# Nanobody variants against plasmid maintenance system killer

Target, plasmid maintenance system killer: MIRSFAEPETEHVWRGERSRKLPGDIQSTARRKLRQLNRTTKLQDLRVPAGNRLEQLKGFTPLRYSLRINDQWRITFHWSNGGADDVRIEDYHRG

Starting nanobody, numbered sequentially along its chain: QVQLVESGGGVVQPGRSLRLSCAASGFTGYVIEMGWYRQAPGKQRELVASIFVIDGGTNYADSVKGRFTISRDNSKNTMYLQMNSLKPEDTAVYYCATQEFVLYRATLYWGQGTQVTVSS

Co-folded model of the target and the binder:
Amino acid sequence: MIRSFAEPETEHVWRGERSRKLPGDIQSTARRKLRQLNRTTKLQDLRVPAGNRLEQLKGFTPLRYSLRINDQWRITFHWSNGGADDVRIEDYHRG
Amino acid sequence: QVQLVESGGGVVQPGRSLRLSCAASGFTGYVIEMGWYRQAPGKQRELVASIFVIDGGTNYADSVKGRFTISRDNSKNTMYLQMNSLKPEDTAVYYCATQEFVLYRATLYWGQGTQVTVSS
């Protein structure tokens, strides 16, 4: 389940508000994956569908993971105790 | 204070129907998604169905698709779960749940649960 957002633009997308700072063409997909993340209590369930490309990001405590939106954009979050913290929509090149 | 009160549970024969209700009150932040969860004896709590407040989008567990329908009455702040074609495997305590978001952080609230028993 989502426990917190890392920044306002990700929360705007979650709420169904249009973000002017994020590409318009990813916001519907991002919201759908955020809804999946919120319903998830077991991290490994995020491996389905395969297009999620669930990856662990190196060097984070608590552990941080990535869900793919497209070739340029991803959703990142810390995972512990069945929940997600500091959820962020971000460009792949910035992490 | 946020309160969630479930009703509509009971004992029924396989193939019959039940309708669960969840009355919600006391929110001070915003709610994005509401849902029904269930817990059978010796199992972990699992999502059954959820509804997204802004657009009415729904999600169902594979085990209940086509049999269960979640709906929401905005005017009464009440969520429903229509359960058709009930099976013994649907026997569980059913909980309604919601997240309230305040300043980027969520708090998860649960109802007390209502028992559903499907047996011949």

Every structure and binding outcome described here comes from computation rather than experiment.

Trial 1. The mutation is Tyr30 to Asp in the binder's CDR1, where the tyrosine hydrogen-bonds to target Glu11 and lies against Glu11 and Arg15. Introduced into the starting design, it produces a predicted loss in binding. The variant has no reliably placed complex. Aspartate probably suffers both from lacking the ring and from bringing negative charge toward Glu11.

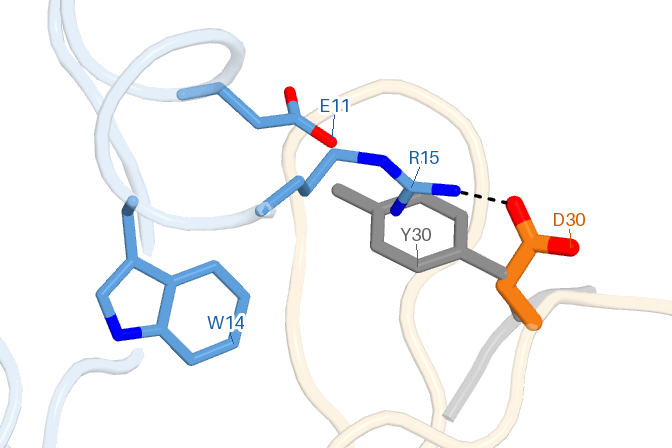
Tyr30 to Asp beside target Glu11, Trp14 and Arg15, with the old side chain gray, the new one orange and target residues blue. Only one of the repeated predictions is pictured each time, with dashes for its possible hydrogen bonds; a bond that most other predictions lack is treated as absent in the text.

Trial 2. Phe52 to Lys replaces a CDR2 ring that rests on target Trp14 and Arg35. The predicted consequence is greatly weakened binding. No dependable pose emerges, but repulsion between the lysine and Arg35 is a plausible cause.

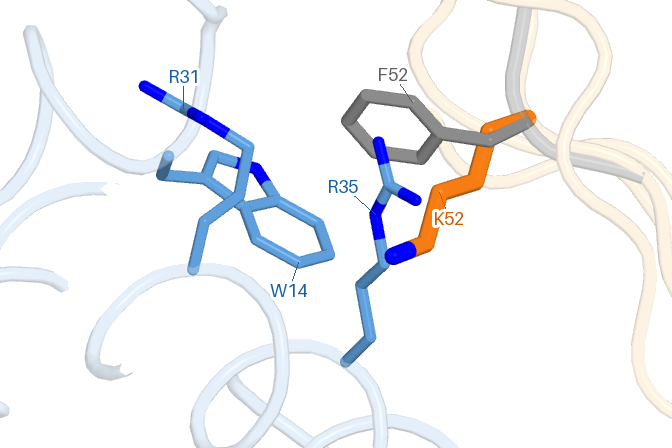
Phe52 to Lys, laid onto the earlier design's pose, with target Trp14, Arg31 and Arg35.

Trial 3. Glu33 to Gln alters a CDR1 residue that hydrogen-bonds to target Asn38. On this prediction, the mutation would make binding weaker. The new contacts are uncertain. Glutamine keeps the size and can still hydrogen-bond, so the negative charge may matter beside the target's arginine-rich helix.

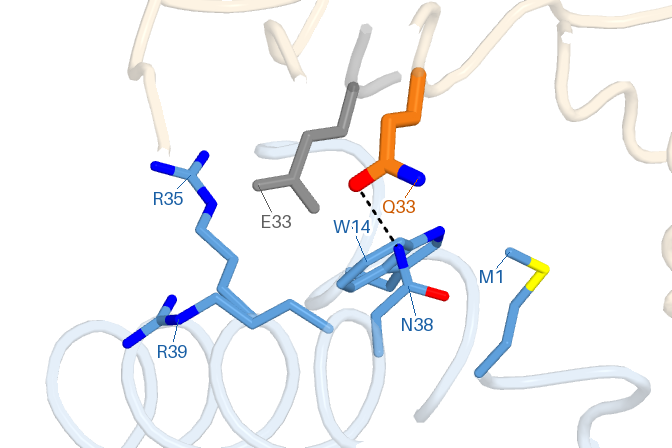
Glu33 to Gln, with target Arg35, Asn38 and Arg39.

Trial 4. Tyr30 to Thr puts a short, branched side chain where the binder's ring meets target Glu11 and Arg15. The computed effect on binding is strongly negative. The binder's placement is unresolved. Threonine has a hydroxyl, but probably cannot carry it far enough to reach Glu11.

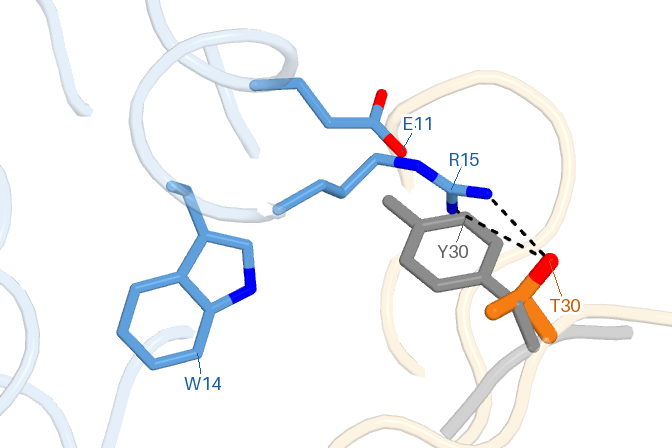
Tyr30 to Thr, with target Glu11, Trp14 and Arg15.

Trial 5. Ile32 to Pro, Asp55 to Arg and Ala106 to Val change all three CDRs. Ile32 contacts target Trp14 and Arg15, Asp55 forms a salt bridge with target Arg35, and Ala106 pairs backbone to backbone with target Arg3. Adding these mutations is expected to make binding much weaker. No trustworthy complex results. Proline may distort its loop, arginine may repel Arg35 and valine may crowd the backbone pairing, but their effects cannot be separated.

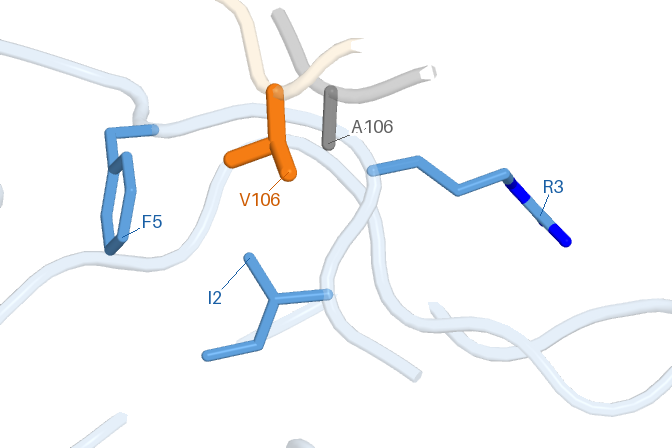
Ala106 to Val, with target Ile2, Arg3 and Phe5.

Trial 6. Tyr104 to Arg changes a CDR3 residue that shares a backbone hydrogen bond with target Phe5 and leans on Pro8 and Glu11. Introduced into the starting design, it produces a large predicted gain in binding, and the variant becomes the current lead. Arg104 keeps those contacts, adds packing against target Phe5 and Glu7, and makes a backbone hydrogen bond to Glu11. A long, positive side chain likely suits this acidic patch.

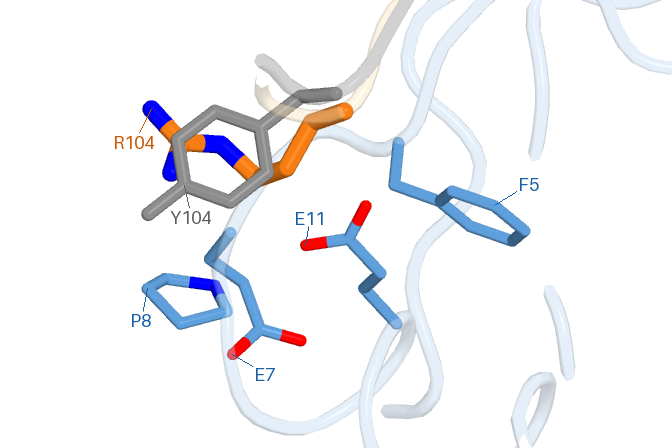
Tyr104 to Arg, with target Phe5, Glu7, Pro8 and Glu11.

Trial 7. Ile54 to Tyr, Asp55 to Tyr and Arg104 to Trp come together. In CDR2, Ile54 only grazes the target near Trp14 and Arg35, while Asp55 pairs with Arg35. Binder Arg104 lies along target Phe5, Glu7, Pro8 and Glu11. The modelled consequence is greatly weakened binding. With no settled pose, the cause is open, although exchanging two complementary charges for bulky rings may contribute.

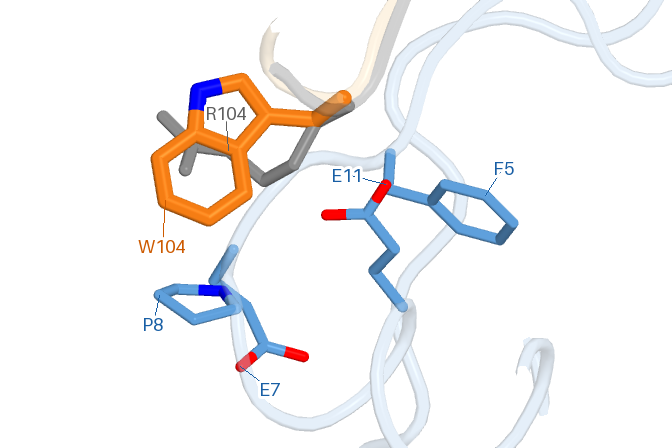
Arg104 to Trp, with target Phe5, Glu7, Pro8 and Glu11.

Trial 8. Tyr30 to Trp enlarges the binder's ring beside target Glu11 and Arg15. On this prediction, binding would be much weaker than in the current lead. Tryptophan still meets Arg15 but loses both the hydrogen bond and the packing with Glu11, and framework Leu47 loses contact with target Arg39. Aromatic bulk apparently cannot replace a correctly positioned phenol.

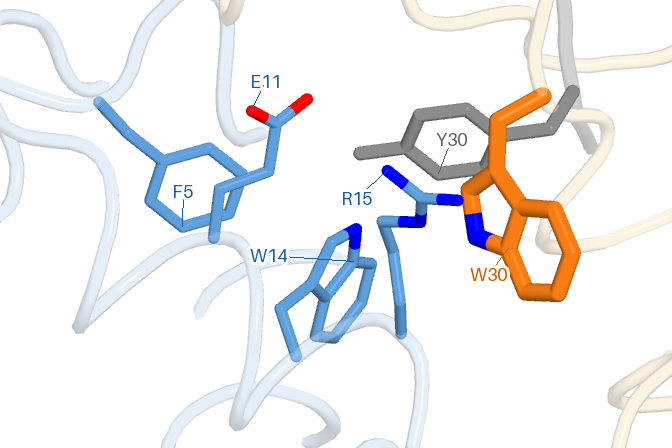
Tyr30 to Trp, with target Phe5, Glu11, Trp14 and Arg15.

Trial 9. Arg104 to Lys exchanges one positive binder residue for another against target Phe5, Glu7, Pro8 and Glu11. The predicted effect on binding is negative. Lysine retains only the backbone bond to Phe5 and the contact with Pro8, and binder Phe101 loses its contact with target Ile2. Arginine's advantage over lysine probably lies in its broad guanidinium group, since the charge is the same.

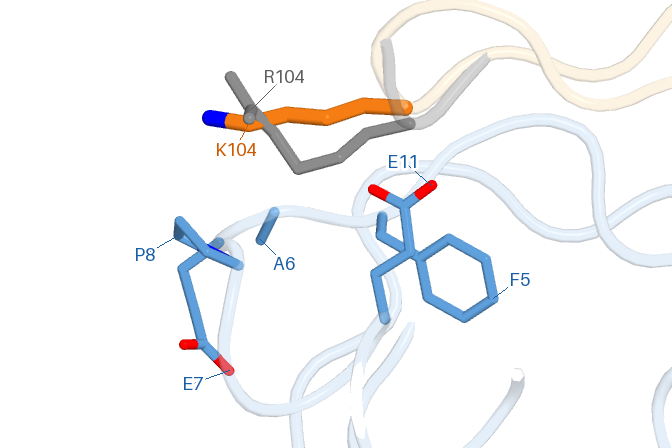
Arg104 to Lys, with target Phe5, Glu7, Pro8 and Glu11.

Trial 10. The mutations are Tyr30 to Leu, Glu33 to Ala and Phe101 to Glu. Tyr30 and Glu33 hydrogen-bond to target Glu11 and Asn38 respectively, and Phe101 in CDR3 nestles against target Ile2, Phe5 and Trp14. Adding them is expected to make binding much weaker. Both hydrogen bonds vanish, and binder Ile32 parts from target Arg15. Glu101 forms a salt bridge with Arg15, but leaves the hydrophobic patch and sits near the like charge of Glu11. Several of these changes could share the blame.

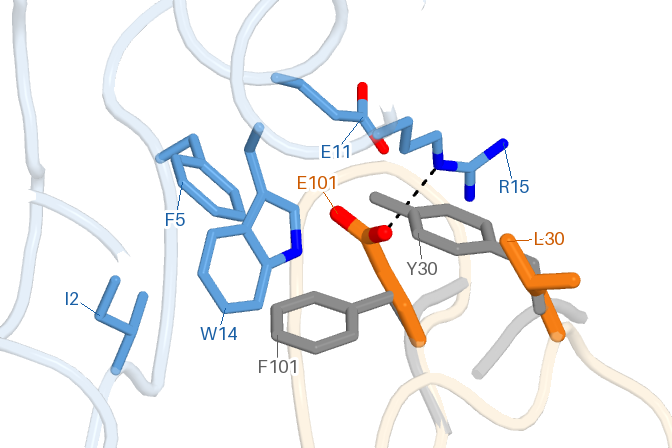
Phe101 to Glu and Tyr30 to Leu, with target Ile2, Phe5, Glu11, Trp14 and Arg15.

Trial 11. Phe52 to Asn removes a binder ring that now rests only on target Arg35. Introduced into the current lead, it produces a predicted gain in binding and is carried forward with Arg104. Asparagine merely brushes Arg35, and binder Asp55 loses its salt bridge to that residue, so the contacts do not explain the gain. The result suggests that lysine's difficulty here lies in its charge or length more than in the missing ring.

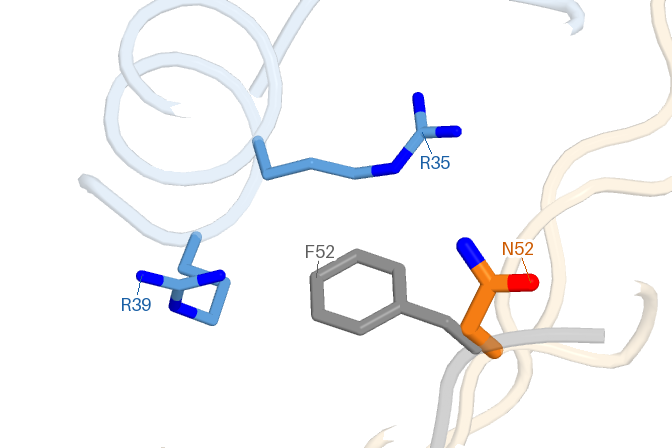
Phe52 to Asn, with target Arg35 and Arg39.

Trial 12. Tyr30 to Glu, Glu33 to Gln and Arg105 to Trp are combined. The first two alter the binder's hydrogen-bond partners for target Glu11 and Asn38, while Arg105 in CDR3 only skims target Arg3 and Ser4. The predicted consequence is greatly weakened binding. The complex is too uncertain to read, but the outcome agrees with the separate losses from an acid at position 30 and glutamine at 33.

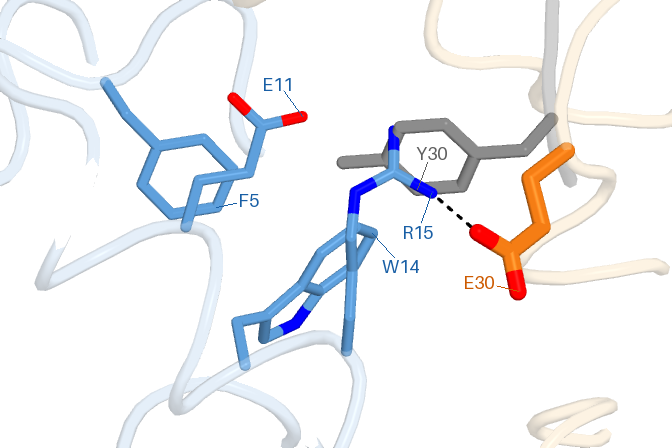
Tyr30 to Glu, with target Phe5, Glu11, Trp14 and Arg15.

Trial 13. Arg105 to Ile changes only the binder residue that skims target Arg3 and Ser4. On this prediction, binding would be about the same, and the current lead keeps arginine. Isoleucine makes equally marginal contact, which suggests that this side chain contributes little.

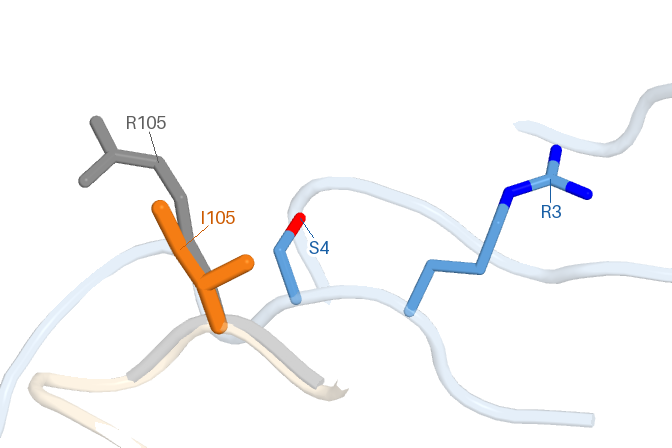
Arg105 to Ile, with target Arg3 and Ser4.

Trial 14. Gln99 to Gly deletes a CDR3 side chain that touches target Met1 and hydrogen-bonds to Asn38 and the backbone of Ile2. The computed effect on binding is negative. Glycine hardly reaches Met1 and makes neither bond. Binder Glu33 and Leu108 gain contacts with target Arg39 and Arg3 respectively, but these apparently cannot replace a polar link between the target's N-terminus and helix.

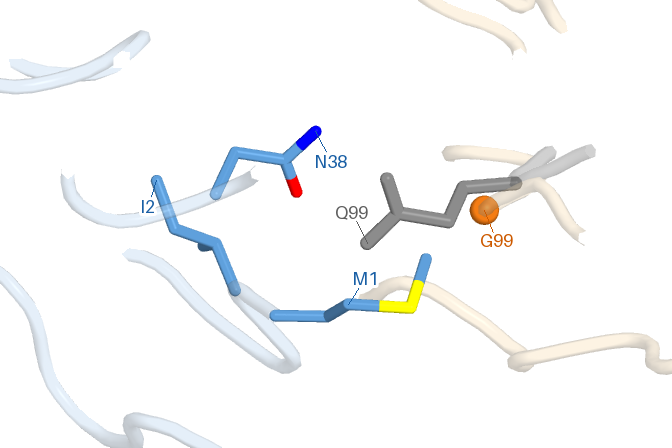
Gln99 to Gly, with target Met1, Ile2 and Asn38.

Trial 15. The mutations are Gly57 to Asp, Phe101 to Trp and Arg104 to Gly. Gly57 in CDR2 has no lasting target contact, Phe101 sits on target Phe5 and Trp14, and Arg104 covers the patch around target Glu7 and Glu11. Adding them is expected to make binding tighter, and all three enter the current lead. Asp57 forms a salt bridge with target Arg35, which also regains its bridge to binder Asp55 and packs against binder Asn52. Trp101 reaches target Ile2 as well as Phe5 and Trp14, while Gly104 keeps only the backbone bond to Phe5. The gains seem to outweigh the lost arginine contacts, though this trial isolates no single mutation.

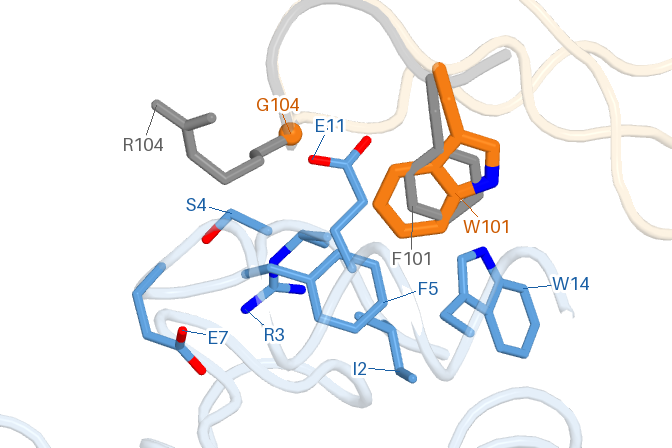
Arg104 to Gly and Phe101 to Trp, with target Ile2, Phe5, Glu7, Glu11 and Trp14.

Trial 16. Trp101 to Phe shrinks the binder ring lying on target Ile2, Phe5 and Trp14. The predicted consequence is essentially preserved binding, and the current lead keeps tryptophan. Phenylalanine loses Ile2, while binder Glu33 and Asp57 gain salt bridges with target Arg39. Either ring appears to serve, so the preceding gain probably owes more to Asp57, Gly104 or both.

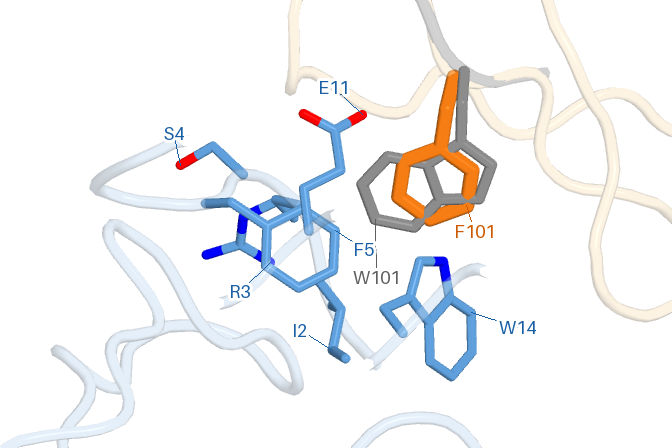
Trp101 to Phe, with target Ile2, Phe5 and Trp14.

The best design overall is that of trial 15, which is predicted to bind far better than the start. It differs from the start by Phe52 to Asn, Gly57 to Asp, Phe101 to Trp and Tyr104 to Gly.

Final sequence: QVQLVESGGGVVQPGRSLRLSCAASGFTGYVIEMGWYRQAPGKQRELVASINVIDGDTNYADSVKGRFTISRDNSKNTMYLQMNSLKPEDTAVYYCATQEWVLGRATLYWGQGTQVTVSS

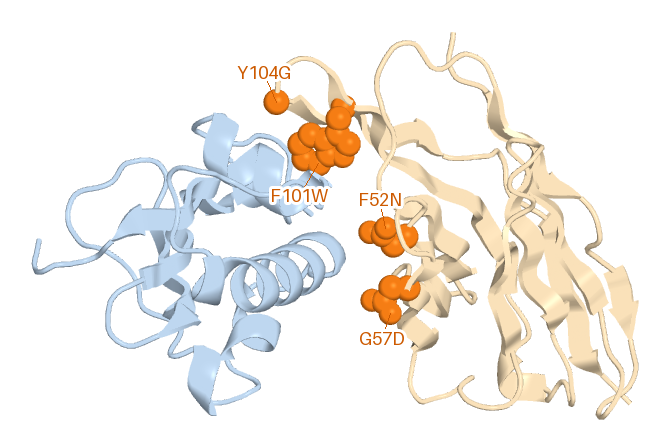
The whole final complex, with the target pale blue, the binder pale orange and side chains that differ from the start as orange spheres.

The predictions favor a binder whose CDR3 backbone, at positions 104 and 106, pairs with target Phe5 and Arg3. Alongside it, Gln99 links target Ile2 and Asn38, and phenylalanine or tryptophan at 101 covers target Phe5 and Trp14. At binder position 104, arginine is preferred to tyrosine or lysine, although glycine serves in the final combination. Position 105 accepts either arginine or isoleucine.

In CDR1, the predictions favor Tyr30 against target Glu11 and Arg15, and a charged Glu33 at target Asn38. In CDR2, they favor a small, neutral asparagine at 52, and the best design sets aspartates at 55 and 57 against target Arg35. They disfavor replacing Tyr30, neutralizing Glu33, removing the Gln99 side chain or bringing positive charge toward target Arg35.